Side-chain swaps in a nanobody directed at tRNA-specific adenosine deaminase

The target was the tRNA-specific adenosine deaminase of Candidatus Hamiltonella defensa: MNIKTLPAPDSELDHHYWMRHALSLAEQAQASGEVPIGAVVVVNNQSIGEGWNQSVMCHDPTAHAEIIALRQAGRHQKNYRLVNATLYVTLEPCMMCVGAIMHSRIRGLVYGAPDPKKGGVAFLTRMMNIQVKRIDIKTDVLSQTCSRMLVDFFQQRRREQKAQVLKK

The starting nanobody, numbered sequentially along its chain, was: QVQLVESGGGLVQAGGSLRLSCAASGSSLSILLYGWYRQAPGKQRDFLAVIYSGGSTEYADSVKGRFTISRDNAKNTAYLQMNSLKVEDTAVYYCAAKVPGRPPYDYWGQGTQVTVSS

All structures and binding outcomes described here were computed, and none was measured.

1. The first candidate gave the nanobody asparagine in place of Leu33, phenylalanine in place of Tyr52 and alanine in place of Pro104. Predicted affinity decreased sharply. In the starting design, Tyr52 of CDR2 lay against the target's Leu23, Glu27 and Thr145, Pro104 of CDR3 rested on its His21 and Leu25, and Leu33 of CDR1 grazed its Arg20 and Ser24. The candidate could not be placed reliably, and no single swap could be blamed.

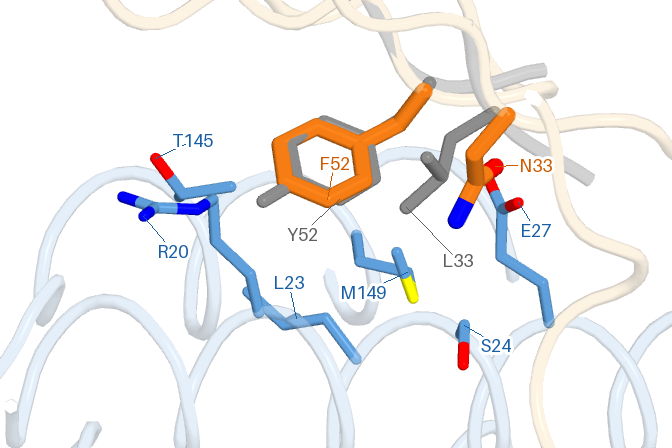
Phenylalanine in place of Tyr52 and asparagine in place of Leu33, laid onto the earlier pose near target Arg20, Leu23, Ser24 and Glu27, with old side chains gray, new ones orange and target residues blue. Here and below, any dashes link polar atoms that lie close in one sampled model; the text follows the consensus of the predictions, so the two can differ.

2. Proline in place of Leu33, on its own, was predicted to be deleterious. The leucine's slight contact with target Arg20 and Ser24 offered little to lose, yet the modelled complex became uncertain. Proline restricts the backbone and lacks an amide hydrogen, so it may have distorted CDR1.

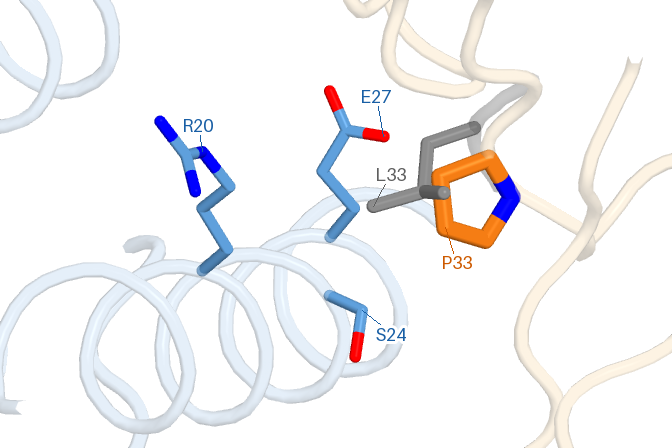
Proline in place of Leu33, with target Arg20, Ser24 and Glu27.

3. With arginine in place of Leu33, serine in place of Arg102 and threonine in place of Pro103, the nanobody was expected to be a much weaker binder. No dependable binding mode emerged. The old CDR3 residues had only brushed the target, both at Glu50 and Arg102 also at Trp52 and Gln72. A new positive charge near target Arg20 and the loss of one near Glu50 were both plausible liabilities.

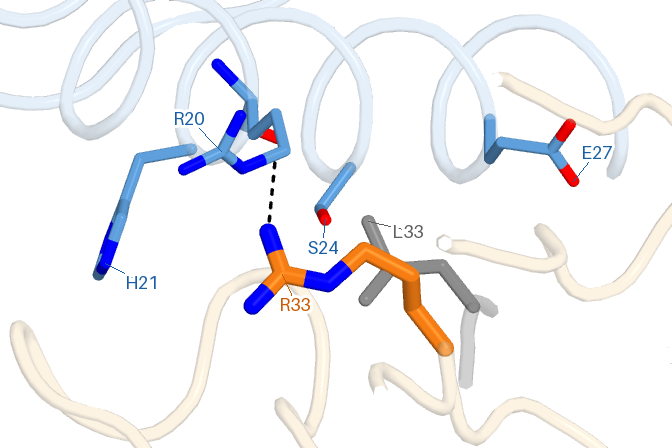
Arginine in place of Leu33, with target Arg20, His21, Ser24 and Glu27.

4. Aspartate in place of Arg102 was predicted to diminish binding greatly, and left the nanobody without a credible position on the target. Although the arginine's contacts were marginal, the swap reversed a charge near the target's Glu50. Electrostatic forces act beyond touching distance, so lost attraction, perhaps with added repulsion, could explain the result.

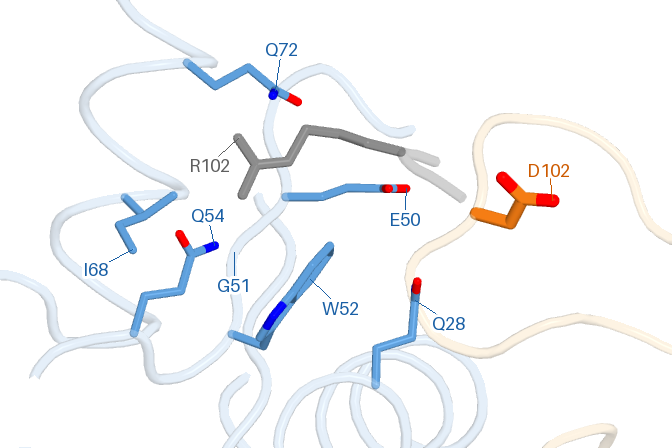
Aspartate in place of Arg102, laid onto the earlier pose near target Glu50, Trp52 and Gln72.

5. The next candidate carried arginine in place of Ser30, isoleucine in place of Ser56 and serine in place of Pro104. Its predicted affinity increased. In CDR2, Ser56 had skimmed target Thr145, Arg148 and Asp152, whereas isoleucine settled against Arg148 and Met149, whose long side chains suit a nonpolar partner. Ser104 gave up the proline's contact with target His21 and Leu25 but made a backbone hydrogen bond to Glu50. In CDR1, Arg30 just reached target Ala31, where the serine had made no lasting contact. The credit could not be divided, and all three swaps were carried forward as the incumbent, the best design so far.

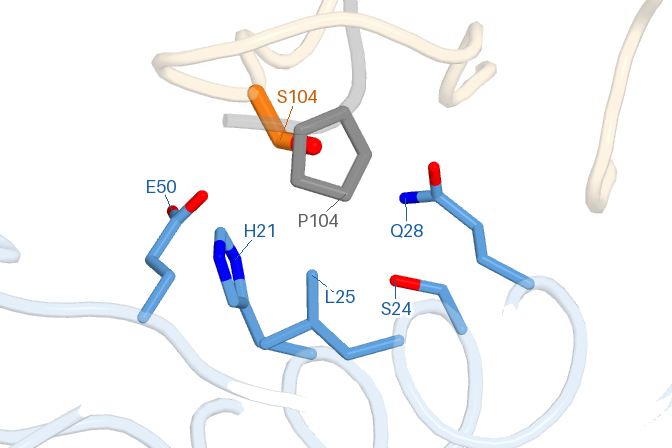
Serine in place of Pro104, with target His21, Leu25 and Glu50.

6. Histidine in place of Tyr52, arginine in place of Glu58 and valine in place of Lys98 were together predicted to be highly deleterious. In the incumbent, Glu58 of CDR2 formed a salt bridge with target Arg20, hydrogen-bonded to Thr145 and touched Leu142, while Lys98 of CDR3 leaned on and hydrogen-bonded to target His21. Arginine would have set like charges together, valine could not donate a side-chain hydrogen bond, and histidine offered a smaller ring than tyrosine. Any of these might explain why no convincing complex was found.

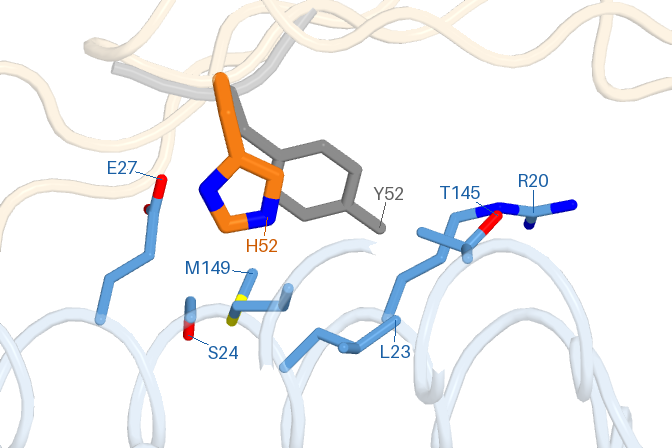
Histidine in place of Tyr52, laid onto the earlier pose near target Leu23, Glu27 and Thr145.

7. A candidate with isoleucine in place of Glu58, glycine in place of Pro100 and threonine in place of Ser104 was expected to be a far weaker binder than the incumbent. Its placement was unreliable. Isoleucine could not reproduce the glutamate's polar bonds to target Arg20 and Thr145. The other swaps may also have disturbed CDR3, where Pro100 had grazed target Gln28 and the backbone of Ser104 had bonded to Glu50.

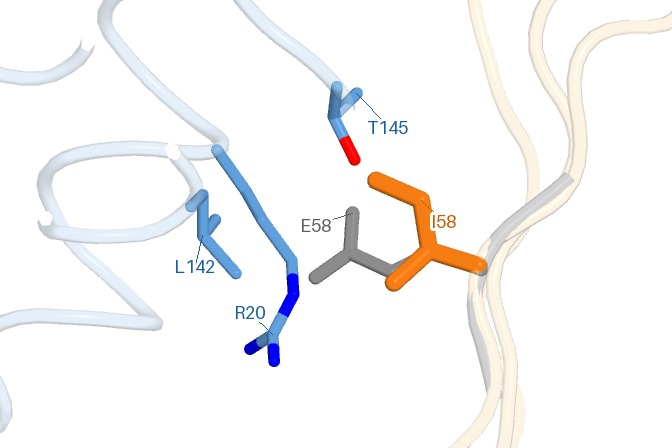
Isoleucine in place of Glu58, laid onto the earlier pose near target Arg20, Leu142 and Thr145.

8. Serine in place of Tyr52, paired with tyrosine in place of Lys98, was predicted to diminish binding severely. The pair removed the ring that covered target Leu23, Glu27 and Thr145, and exchanged the flexible amine-bearing chain at target His21 for a bulky aromatic group. With no trustworthy model of the complex, the two effects could not be told apart.

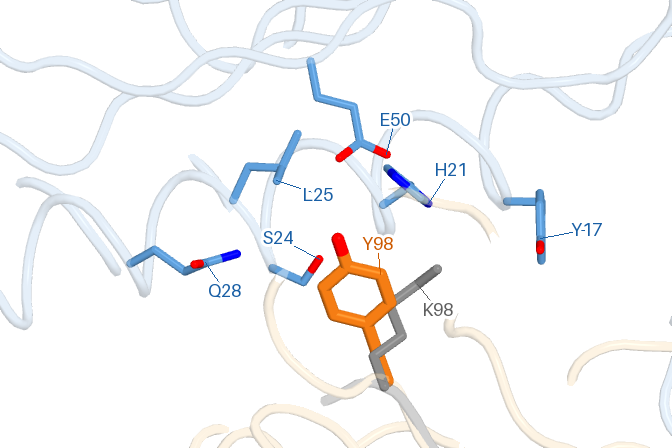
Tyrosine in place of Lys98, laid onto the earlier pose near target Tyr17, His21 and Ser24.

9. The following candidate had only serine in place of Tyr52. Predicted affinity decreased steeply, and the binding mode was again unresolved. This swap was therefore damaging even with Lys98 intact. Serine kept a hydroxyl but was probably too short to span target Leu23, Glu27 and Thr145. Since the candidates containing phenylalanine or histidine here had also fared badly, albeit with other swaps, there was no evidence that another ring would serve.

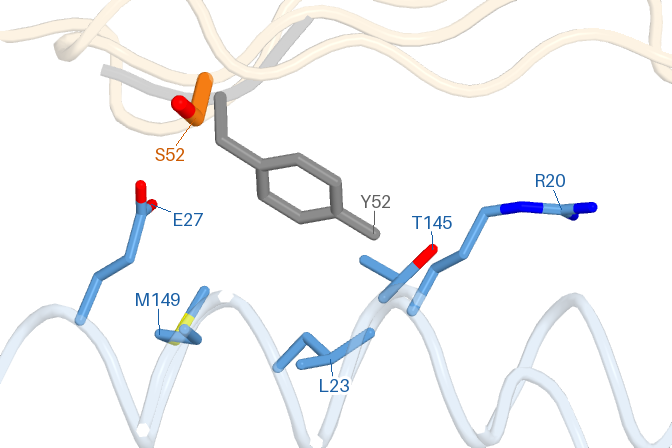
Serine in place of Tyr52, laid onto the earlier pose near target Leu23, Glu27 and Thr145.

10. Serine in place of Gly54 and alanine in place of Pro100 were jointly predicted to boost binding. Gly54 of CDR2 had hardly met target Glu27, but serine hydrogen-bonded to it through both backbone and side chain, a natural pairing of donors with a carboxylate. Ala100 lost the proline's faint contact with target Gln28. Elsewhere, the nanobody's Leu4 gained a backbone hydrogen bond to target Asn2, and its Tyr105 met target Lys4. Ser54 offered the most direct explanation, though it was not tested alone. This candidate became the incumbent.

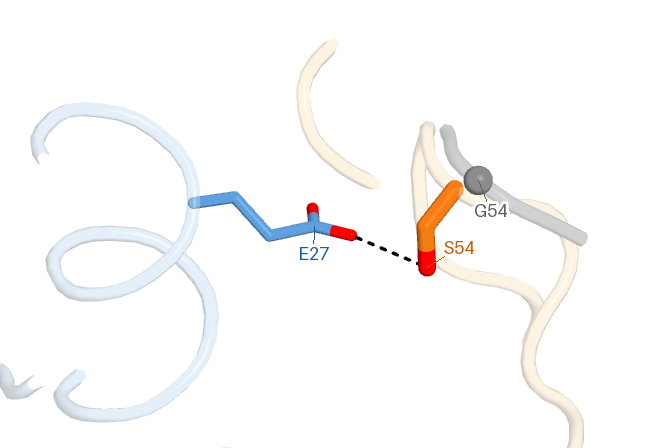
Serine in place of Gly54, with target Glu27.

11. Combining phenylalanine in place of Leu33 with arginine in place of Lys98 was predicted to be strongly deleterious. Locally, little seemed amiss: Phe33 pressed against target Ser24, and Arg98 kept the lysine's hydrogen bond and contact with target His21. The nanobody's Trp108 also reached target Leu6. However, its Glu58 lost hold of target Thr145, and its Leu4 no longer bonded to target Asn2. The larger side chains may have kept the nanobody from seating as before.

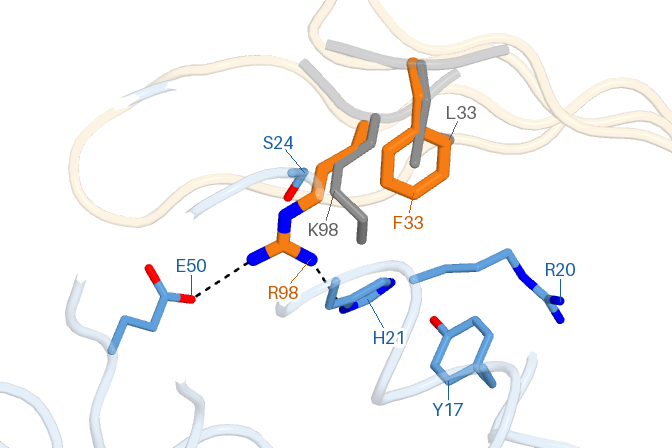
Arginine in place of Lys98 and phenylalanine in place of Leu33, with target Arg20, His21 and Ser24.

12. Tyrosine in place of Ile56, valine in place of Ser104 and phenylalanine in place of Asp106 gave what was expected to be a much weaker binder. Tyr56 retained contact with target Met149 and added a hydrogen bond to Asp152. In CDR3, Val104 lost the serine's by then slight contact with target Glu50, and Phe106 lay against target Tyr17 without the aspartate's hydrogen bond. The nanobody also moved, gaining contact with target Ser24 and Leu6, while its Leu4, Tyr52 and Tyr105 parted from target Asn2, Thr145 and Lys4, respectively. The gains apparently did not offset the losses.

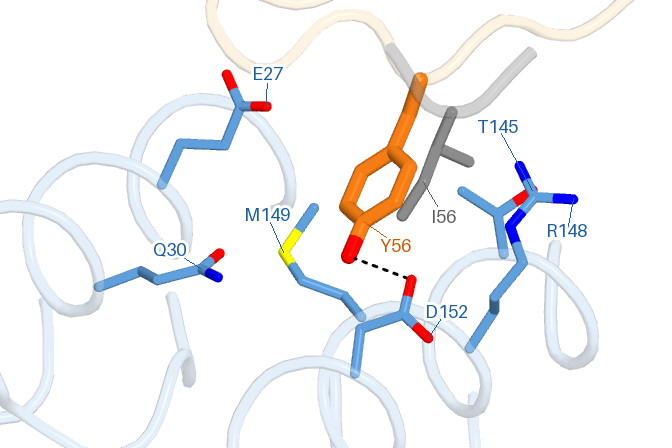
Tyrosine in place of Ile56, with target Arg148, Met149 and Asp152.

13. Glycine in place of Leu33 was predicted to be beneficial. Unlike the leucine, which had grazed target Arg20 and Ser24, glycine made no persistent contact. The changes lay elsewhere: the nanobody's Lys98 now rested on target Ser24, its Pro103 met target Glu50, and its Ser104 regained the backbone hydrogen bond to Glu50. These came at the cost of the Glu58 salt bridge to target Arg20, the Tyr52 contact with target Thr145 and the Leu4 bond to target Asn2. Extra room or flexibility may have let CDR3 settle closer, which would fit the poor showing of candidates with asparagine, proline, arginine or phenylalanine here. The swap was kept in the new incumbent.

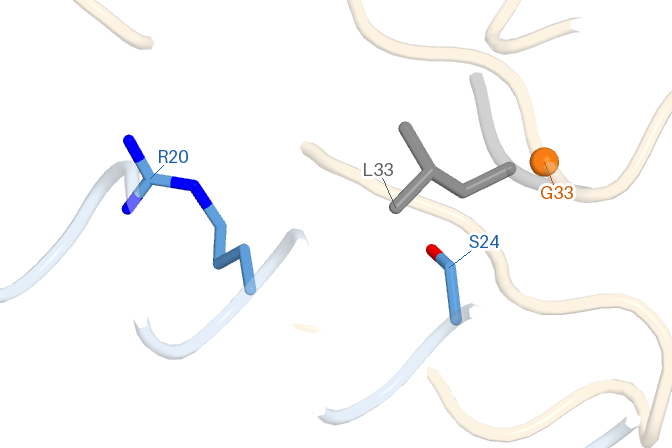
Glycine in place of Leu33, with target Arg20 and Ser24.

14. With aspartate in place of Ser28, valine in place of Ile31 and alanine in place of Ser53, predicted affinity decreased greatly. Neither CDR1 position engaged the target steadily, before or after. In CDR2, Ala53 kept the backbone hydrogen bond to target Glu27 but lacked the serine's side-chain bond. The nanobody's orientation also changed, and its Leu32 came away from target Ser24.

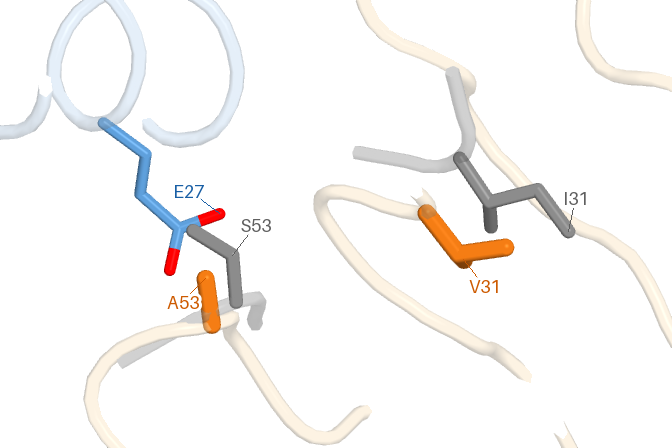
Alanine in place of Ser53 and valine in place of Ile31, with target Glu27.

15. Taken alone, alanine in place of Ser53 was predicted to diminish binding. Again only the backbone bond to target Glu27 survived and the nanobody's Leu32 left target Ser24, although its Tyr52 gained contact with target Met149. The serine hydroxyl thus appeared to matter. The decline was smaller than in the preceding candidate, suggesting that the CDR1 swaps had added harm despite not touching the target.

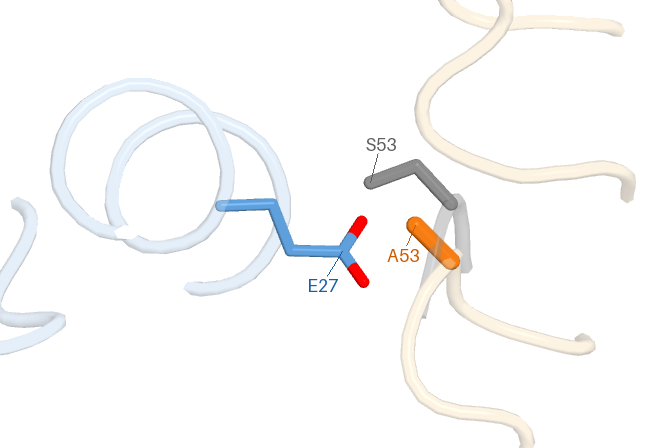
Alanine in place of Ser53, with target Glu27.

16. Methionine in place of Lys98 was predicted to be severely deleterious. It lay against target His21 and Ser24 much as lysine had, but the hydrogen bond to His21 was gone, as was the contact between the nanobody's Leu32 and target Ser24. Because the two side chains are similar in shape, the result pointed to the charged amine. A hydrogen bond might not suffice, however, since the candidate containing Arg98 had kept one and still fared badly.

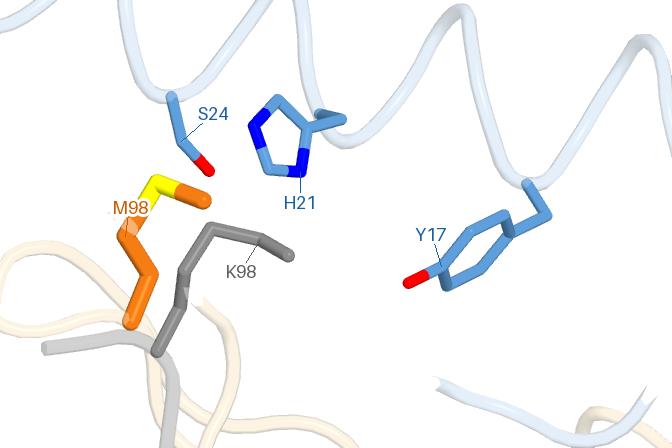
Methionine in place of Lys98, with target Tyr17, His21 and Ser24.

17. The candidate with both alanine in place of Ser53 and methionine in place of Lys98 was expected to be a far weaker binder than the incumbent. Met98 again touched target His21 and Ser24 without hydrogen bonding. Ala53 now lost even its backbone bond to target Glu27 and only brushed that residue. Neither swap compensated for the other.

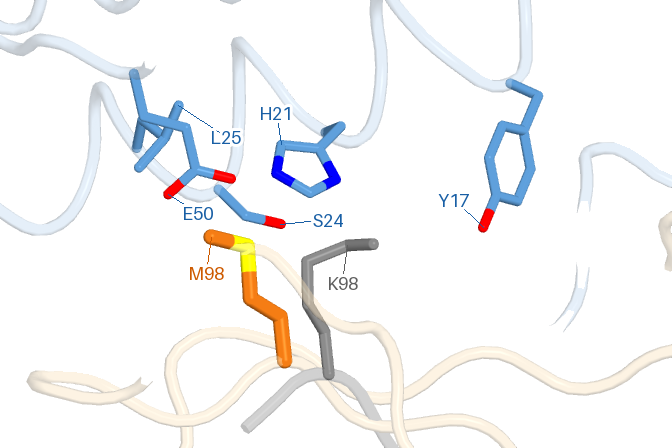
Methionine in place of Lys98, with target His21, Ser24 and Glu50.

The best design overall was candidate 13, which had a confidently modelled interface and was expected to be a far stronger binder than the starting nanobody. It carried Arg30, Gly33, Ser54, Ile56, Ala100 and Ser104 as its accumulated swaps.

Its sequence was: QVQLVESGGGLVQAGGSLRLSCAASGSSLRILGYGWYRQAPGKQRDFLAVIYSSGITEYADSVKGRFTISRDNAKNTAYLQMNSLKVEDTAVYYCAAKVAGRPSYDYWGQGTQVTVSS

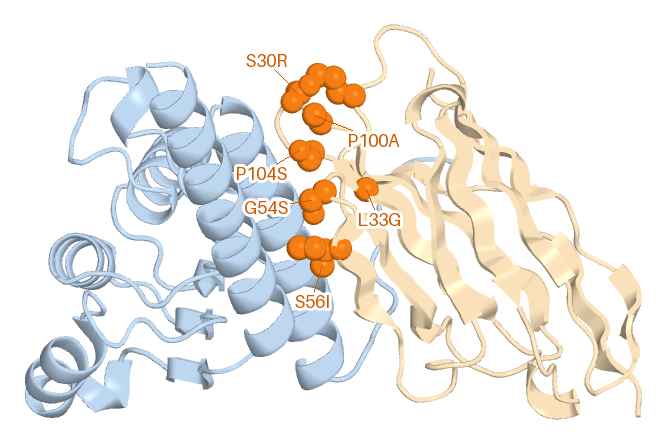
The whole final complex, with the target pale blue, the nanobody pale orange and side chains that differ from the start shown as orange spheres.

The predictions favored a binder that engaged the target's helical face from Tyr17 to Gln28. The clearest requirements, each supported by a single swap, were tyrosine at binder position 52 over target Leu23 and Glu27, a serine hydroxyl at 53 for Glu27, lysine at 98 for His21, and glycine at 33, apparently to leave room. Arginine at 102, near target Glu50, was strongly preferred to aspartate.

Evidence from combined swaps also favored serine at 54 as a further donor to target Glu27, nonpolar isoleucine at 56 against Arg148 and Met149, glutamate at 58 beside Leu142 and Thr145, serine at 104 with its backbone bonded to Glu50, and aspartate at 106 bonded to Tyr17. The binder's Arg30 and Leu32 met target Gln28, its Phe47 and Val50 covered Arg20, and its Tyr105 and Tyr107 reached the amino-terminal loop, although the worth of these contacts was not isolated.

The predictions argued against proline or added bulk at binder position 33, shrinking Tyr52, placing an acid near target Glu50, and substituting nonpolar groups for the donors facing target His21 and Glu27.